Researcher: The target is a plasmid stabilization protein from Gammaproteobacteria, and the binder is a nanobody.

Target sequence: MANYLVQKAASFRLDEIYQYSLNQWGEKKAKVYISELFDTFSTIEKNKLLSRSIPSEFSVRGYYYQHKKHFVYWKYLKSGEIGIVTILHQRMHQLKHFKNLPVV

Starting design: QVQLVESGGGLVQAGGSLRLSCAASGYTDSLRWMGWYRQAPGKERELVAGIYRNYGYTYYADSVKGRFTISRDNAKNTVYLQMNSLKPEDTAVYYCAASELIGSSPDYWGQGTQVTVSS

Predicted complex (target, then binder):
Amino acid sequence: MANYLVQKAASFRLDEIYQYSLNQWGEKKAKVYISELFDTFSTIEKNKLLSRSIPSEFSVRGYYYQHKKHFVYWKYLKSGEIGIVTILHQRMHQLKHFKNLPVV
Amino acid sequence: QVQLVESGGGLVQAGGSLRLSCAASGYTDSLRWMGWYRQAPGKERELVAGIYRNYGYTYYADSVKGRFTISRDNAKNTVYLQMNSLKPEDTAVYYCAASELIGSSPDYWGQGTQVTVSS
Repeated sequence: MANYLVQKAASFRLDEIYQYSLNQWGEKKAKVYISELFDTFSTIEKNKLLSRSIPSEFSVRGYYYQHKKHFVYWKYLKSGEIGIVTILHQRMHQLKHFKNLPVV
Repeated sequence: QVQLVESGGGLVQAGGSLRLSCAASGYTDSLRWMGWYRQAPGKERELVAGIYRNYGYTYYADSVKGRFTISRDNAKNTVYLQMNSLKPEDTAVYYCAASELIGSSPDYWGQGTQVTVSS
């Protein structure tokens, strides 16, 4: 497998995003968009400098990267791999929400 | 608990094809991923292909892209690996695997099925 782990919260978000996309645009487009999110995880793992760090005033270590209307939140794991923590729609992406991000 | 049972292995000449099947039974609703690993003699077990249960998204190792195709029958909880244009280096024991988490080591393993490709 790739050098990243999709954590439980992100895995459920993938399910929700797929179901929403399926209902709105049909199976073909929904599968394409899910594929793009997995490609984004690979891009993050290979090019970590493309991500932004979460501001230090929130005392949460982590990073994020935007793909279209979604923000992918990730962090380093103890193993040295990255963990994909969650995925938020851009309307939910606000600094105040960083306090609610899952902790490993 | 989940049980995985592989079938479809065998001896085939180089350039030939085989289709592997893996049937999952037991408490399968928690599975997020199913896939195939292989292990050649003296080598580490390596991921060959995978498929995500709810999305149909697929992964392939570079060594098999364009030759192998993974597919899933959700109604039967079965995944298939179509192996075309087989090469002697594809010779290995092929293991079905399944996971409740994406990206993690598999939680469940099948017994393995031998694939032997002769020149």

How does this design sit on the target?

Modeller: The prediction cannot place it reliably. All structures and binding effects here are computed, and none is an experimental measurement. Residues are numbered sequentially along each chain, with no antibody numbering scheme. Every mutation is in the binder, and each design is built from and compared with the incumbent, the best so far.

Researcher: Is this binder improved by N54E+Y55S?

Modeller: It appears not; predicted binding worsens. These CDR2 mutations add a negative charge and replace an aromatic ring with a small polar group. Neither design has a dependable pose, so contacts cannot explain the decline. The start remains the incumbent.

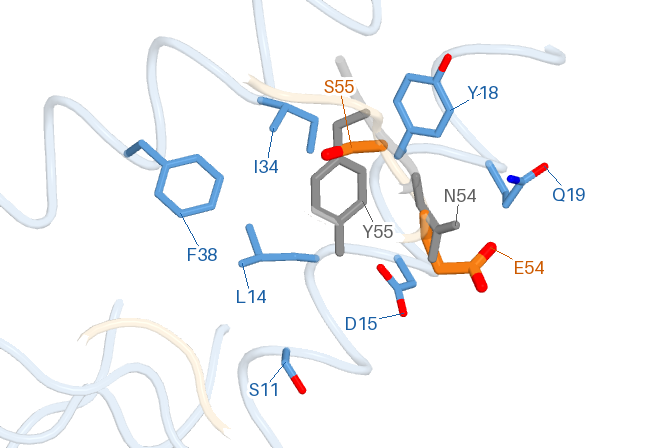
N54E+Y55S near target D15, Y18 and F38, with old side chains gray, new ones orange and target residues blue. Here and below, any dashes link polar atoms that lie close in one sampled model; a bond that most other predictions lack is treated as absent in the text.

Researcher: Is the effect of Y57V+S104G on affinity positive, negative, or null?

Modeller: Strongly positive in the prediction, and both mutations carry forward. The binder now takes a definite position. In CDR2, compact V57 nestles against the target's helical residues K31, I34, S35 and F38. In CDR3, G104 forms a backbone-to-backbone hydrogen bond with target strand residue Y4. Valine may fit where tyrosine is too bulky, and glycine's flexibility may help the backbones meet, but this design cannot separate the two.

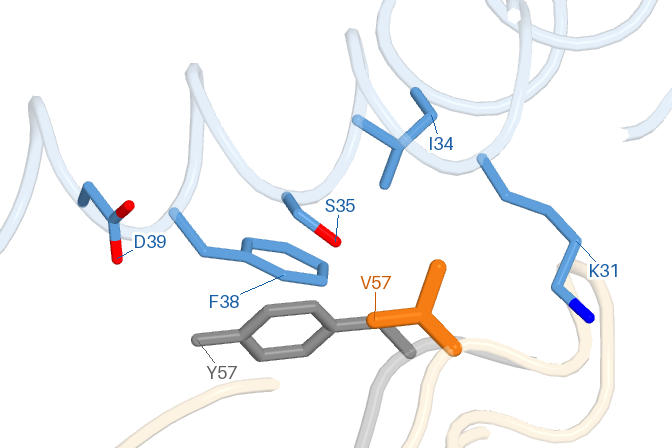
Y57V beside target K31, I34, S35 and F38.

Researcher: Does R32Y+S105L help or hurt?

Modeller: It hurts predicted binding badly, so the incumbent stays. R32 in CDR1 forms a salt bridge with target D15, while S105 in CDR3 has no consistent partner. The variant has no reliable placement. Losing the charge pair to a neutral tyrosine is a plausible cause, though leucine may contribute.

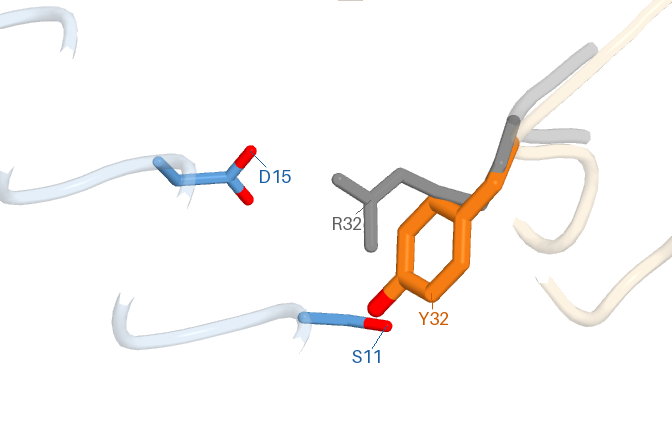
R32Y with target S11 and D15.

Researcher: What's the effect of W33F on binding?

Modeller: Positive, by prediction, and F33 joins the incumbent. Neither tryptophan nor the smaller phenylalanine at this CDR1 position keeps contact with the target, so the contacts leave the gain unexplained.

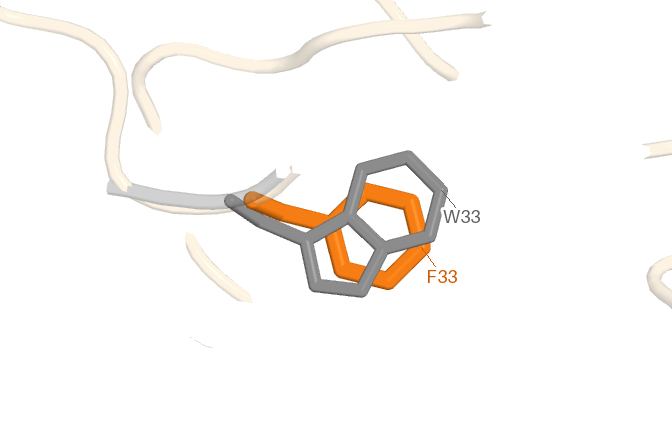
W33F, with no target residue close enough to draw.

Researcher: Is the N54R+L101I variant a stronger binder?

Modeller: Yes, it is predicted to be stronger, and it becomes the incumbent. In CDR2, N54's hydrogen bond to target D15 gives way to a salt bridge from R54. In CDR3, L101 rests against target L5, whereas I101 only grazes target V6. More positive charge beside the acidic aspartate could explain the gain, but neither mutation appears alone.

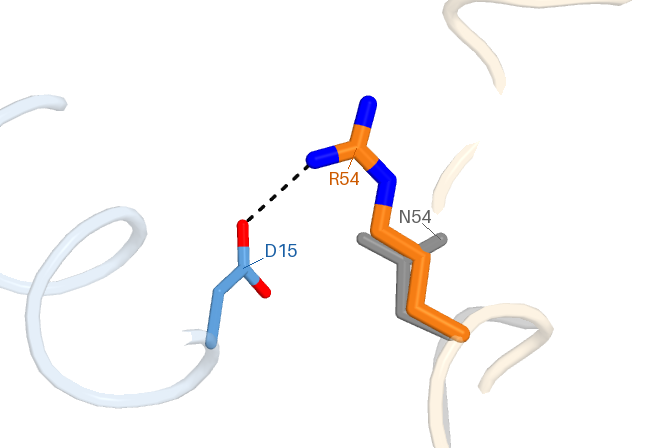
N54R beside target D15.

Researcher: Characterise the binding outcome of P106A.

Modeller: Essentially unchanged predicted binding, so the incumbent keeps its proline. P106 in CDR3 only brushes target M1, and alanine makes no lasting contact. That light touch, like the rigidity of the proline ring, seems to matter little.

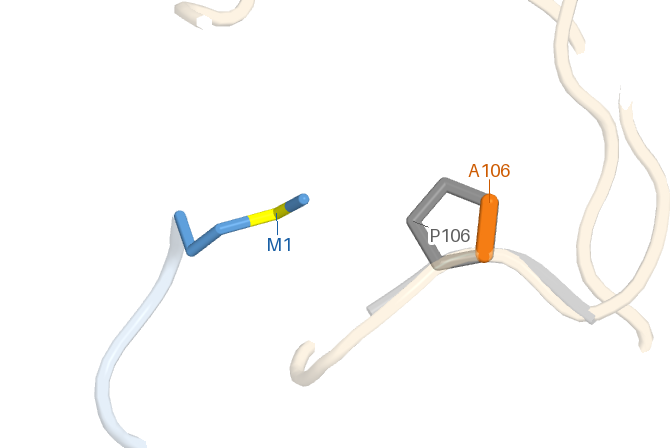
P106A near target M1.

Researcher: Is the binder improved by R32K+V57L?

Modeller: It appears not; modelled binding worsens, and neither mutation is kept. K32 is still positive, but it loses arginine's salt bridge to target D15 and merely skims target S11, perhaps because lysine has less reach. L57 meets the same helical residues as valine. Elsewhere, binder Y55 stops packing against target D15, suggesting that even conservative changes can disturb their neighbours.

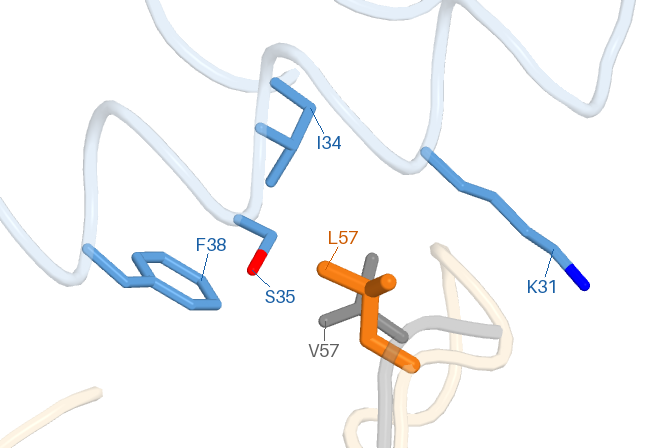
V57L with target K31, I34, S35 and F38.

Researcher: Is the effect of R32Q+S105Y on affinity positive, negative, or null?

Modeller: Negative, with a large predicted loss, and the incumbent stands. Glutamine can form hydrogen bonds but lacks the charge R32 offers target D15. Tyrosine adds bulk where S105 now lightly touches target M1. Either could be why the variant has no trustworthy pose.

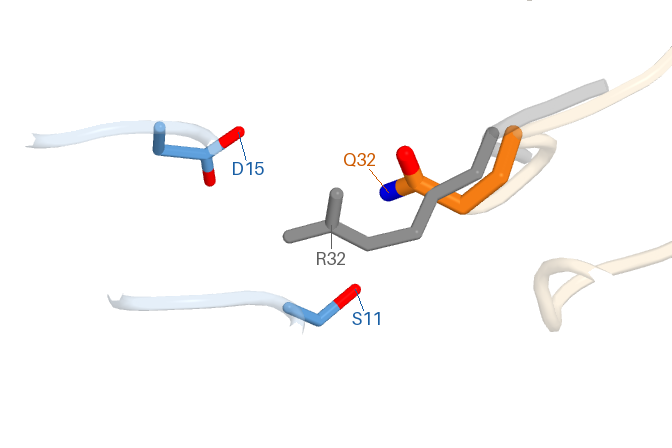
R32Q near target S11 and D15.

Researcher: Does V57A help or hurt?

Modeller: It is predicted to hurt greatly, so valine stays. V57 spans target K31, I34, S35 and F38, whereas alanine reaches only I34. As the sole mutation, it accounts for the loss, probably because a methyl group leaves this patch of helix underfilled.

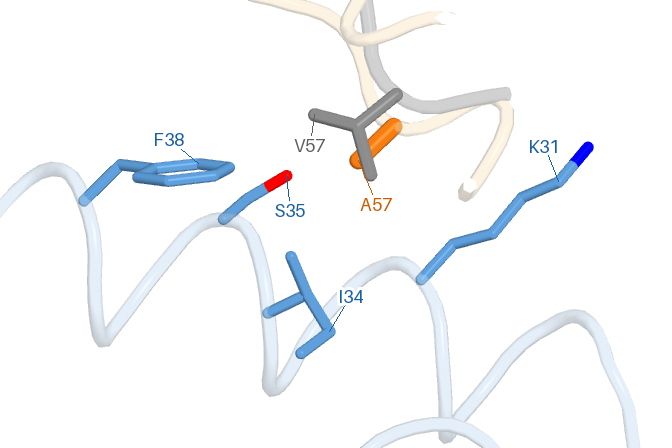
V57A beside target K31, I34, S35 and F38.

Researcher: What does R32I+R54G do to binding?

Modeller: Negative, and sharply so in the prediction. The incumbent keeps its arginines, each of which pairs with target D15. Neither isoleucine nor glycine can complement that charge, and the variant cannot be placed with any assurance. This fits an important role for the salt bridges without showing which matters more.

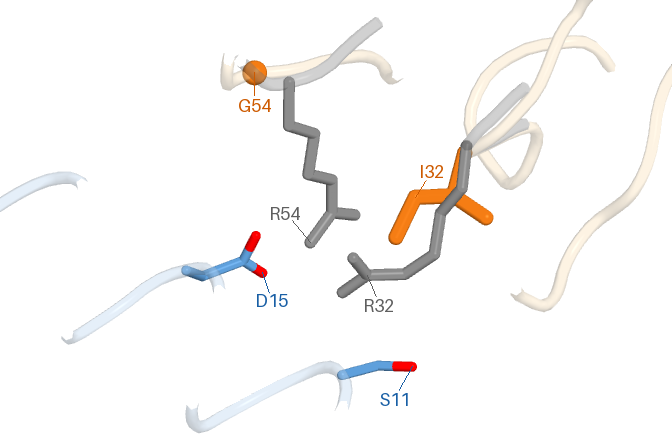
R32I+R54G with target S11 and D15.

Researcher: Is the Y55G variant a stronger binder?

Modeller: No, it is expected to be far weaker and is set aside. Y55 lies against target L14, D15, Y18, I34 and F38, and also hydrogen-bonds to D15. Glycine removes the whole side chain, and no dependable pose remains. Tyrosine seems to be an anchor, with a ring for the nonpolar surface and a hydroxyl suited to the acid beside it.

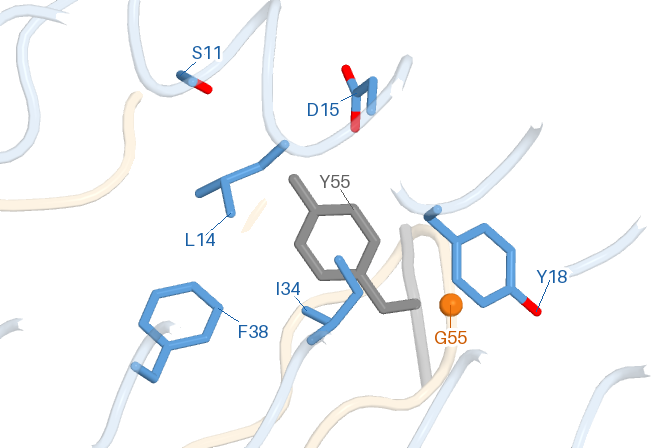
Y55G among target L14, D15, Y18, I34 and F38.

Researcher: Characterise the binding outcome of V57Y.

Modeller: Severely impaired predicted binding, so V57 is retained. Tyrosine, the starting residue, keeps contact with target S35 and F38 but loses K31 and I34. This isolates one half of Y57V+S104G and shows that valine itself matters in the incumbent. Since alanine also fares poorly, the site appears to need a close fit in size and shape.

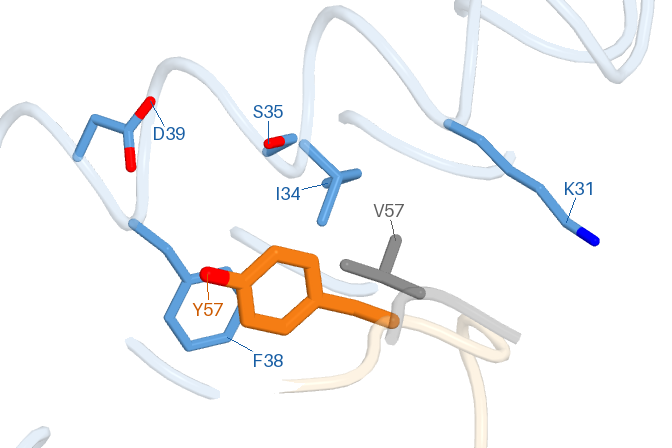
V57Y near target K31, I34, S35, F38 and D39.

Researcher: Is the binder improved by R32G+G103P?

Modeller: It appears not; computed binding falls steeply, and the incumbent holds. R32G removes a salt bridge to target D15. G103 in CDR3 sits lightly against target A2, Y4 and L5, and proline would restrict its backbone next to the target strand. The variant's position is uncertain, and either mutation could be responsible.

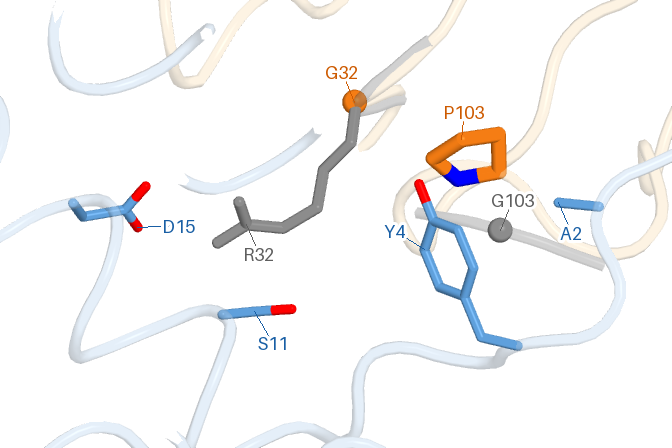
R32G+G103P laid onto the incumbent's pose, with target A2, Y4, S11 and D15.

Researcher: Is the effect of Y52M+G56Y on affinity positive, negative, or null?

Modeller: Negative, as modelled, so both CDR2 mutations are dropped. M52 still leans on target F38, as Y52 does. Y56 presses against target K31, which glycine only grazes, but binder V57 loses its own contact with K31. The new ring may displace useful packing, or methionine may suit the target's phenylalanine less well than an aromatic ring does.

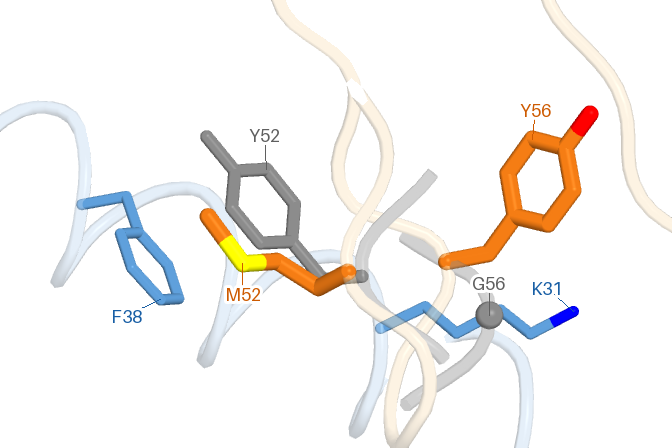
Y52M+G56Y beside target K31 and F38.

Researcher: Does Y55L+P106V help or hurt?

Modeller: It hurts predicted binding a great deal and is not carried forward. The variant has no clear pose. Leucine is hydrophobic but lacks the flat ring and hydroxyl that Y55 brings to the target's helices. P106 scarcely meets target M1 and tolerates alanine, so Y55L is the likelier cause, although valine's share is unknown.

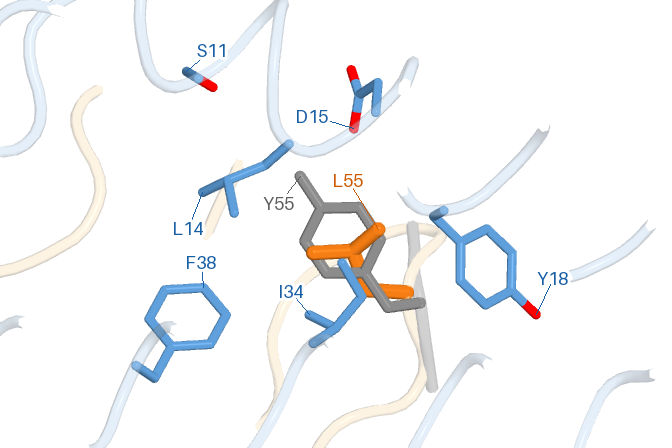
Y55L with target L14, D15, Y18, I34 and F38.

Researcher: What's the effect of G56P+G103D on binding?

Modeller: Negative, by a wide predicted margin, leaving the incumbent in place. G56 makes glancing contact with target K31, as G103 does with target A2, Y4 and L5, and the variant cannot be positioned reliably. Such faint contacts explain little. The loops may need glycine's small size or backbone freedom, which rigid proline and charged aspartate lack.

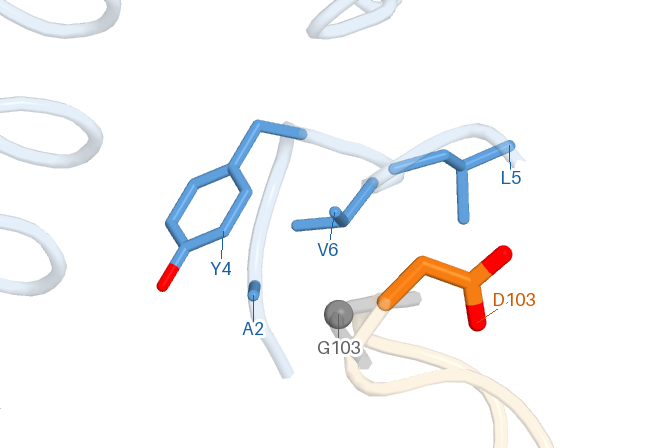
G103D laid onto the incumbent's pose, near target A2, Y4, L5 and V6.

Researcher: Which design ranks best overall?

Modeller: The one carrying W33F+N54R+Y57V+L101I+S104G. Its predicted binding is far better than the start's, with moderate confidence in the modelled interface.

Final design: QVQLVESGGGLVQAGGSLRLSCAASGYTDSLRFMGWYRQAPGKERELVAGIYRRYGVTYYADSVKGRFTISRDNAKNTVYLQMNSLKPEDTAVYYCAASEIIGGSPDYWGQGTQVTVSS

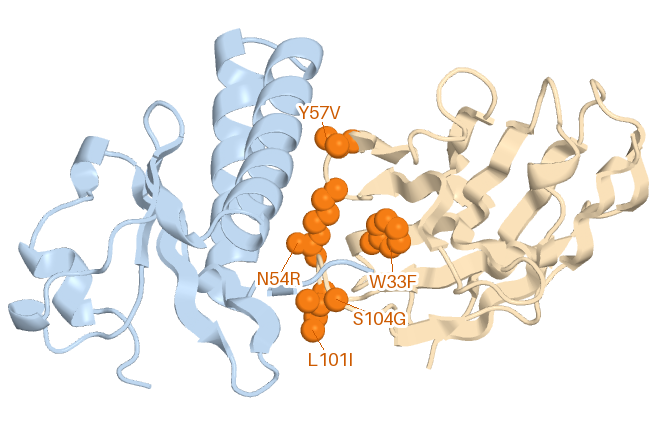
The whole final complex, with the target pale blue, the binder pale orange and side chains that differ from the start as orange spheres.

Researcher: What does this target want from a binder?

Modeller: The predictions favor a CDR2 fitted closely to the target's helices. The clearest evidence, from single mutations, supports tyrosine at binder position 55 and compact, branched valine at 57. Binder Y52 adds packing against target F38. They also favor arginines at 32 and 54, both paired with target D15, though those positions only ever change alongside another.

In CDR3, the backbones of I102 and G104 hydrogen-bond to those of target V6 and Y4, respectively, and I102 also rests against target V6 and F38. Binder framework residues Y37 and W109 contact target M1. Phenylalanine is preferred to tryptophan at binder position 33, without a steady contact to explain why.

The predictions argue against removing the ring at binder position 55, shrinking or enlarging 57 and, less certainly, replacing the arginines or the glycines at 56 and 103.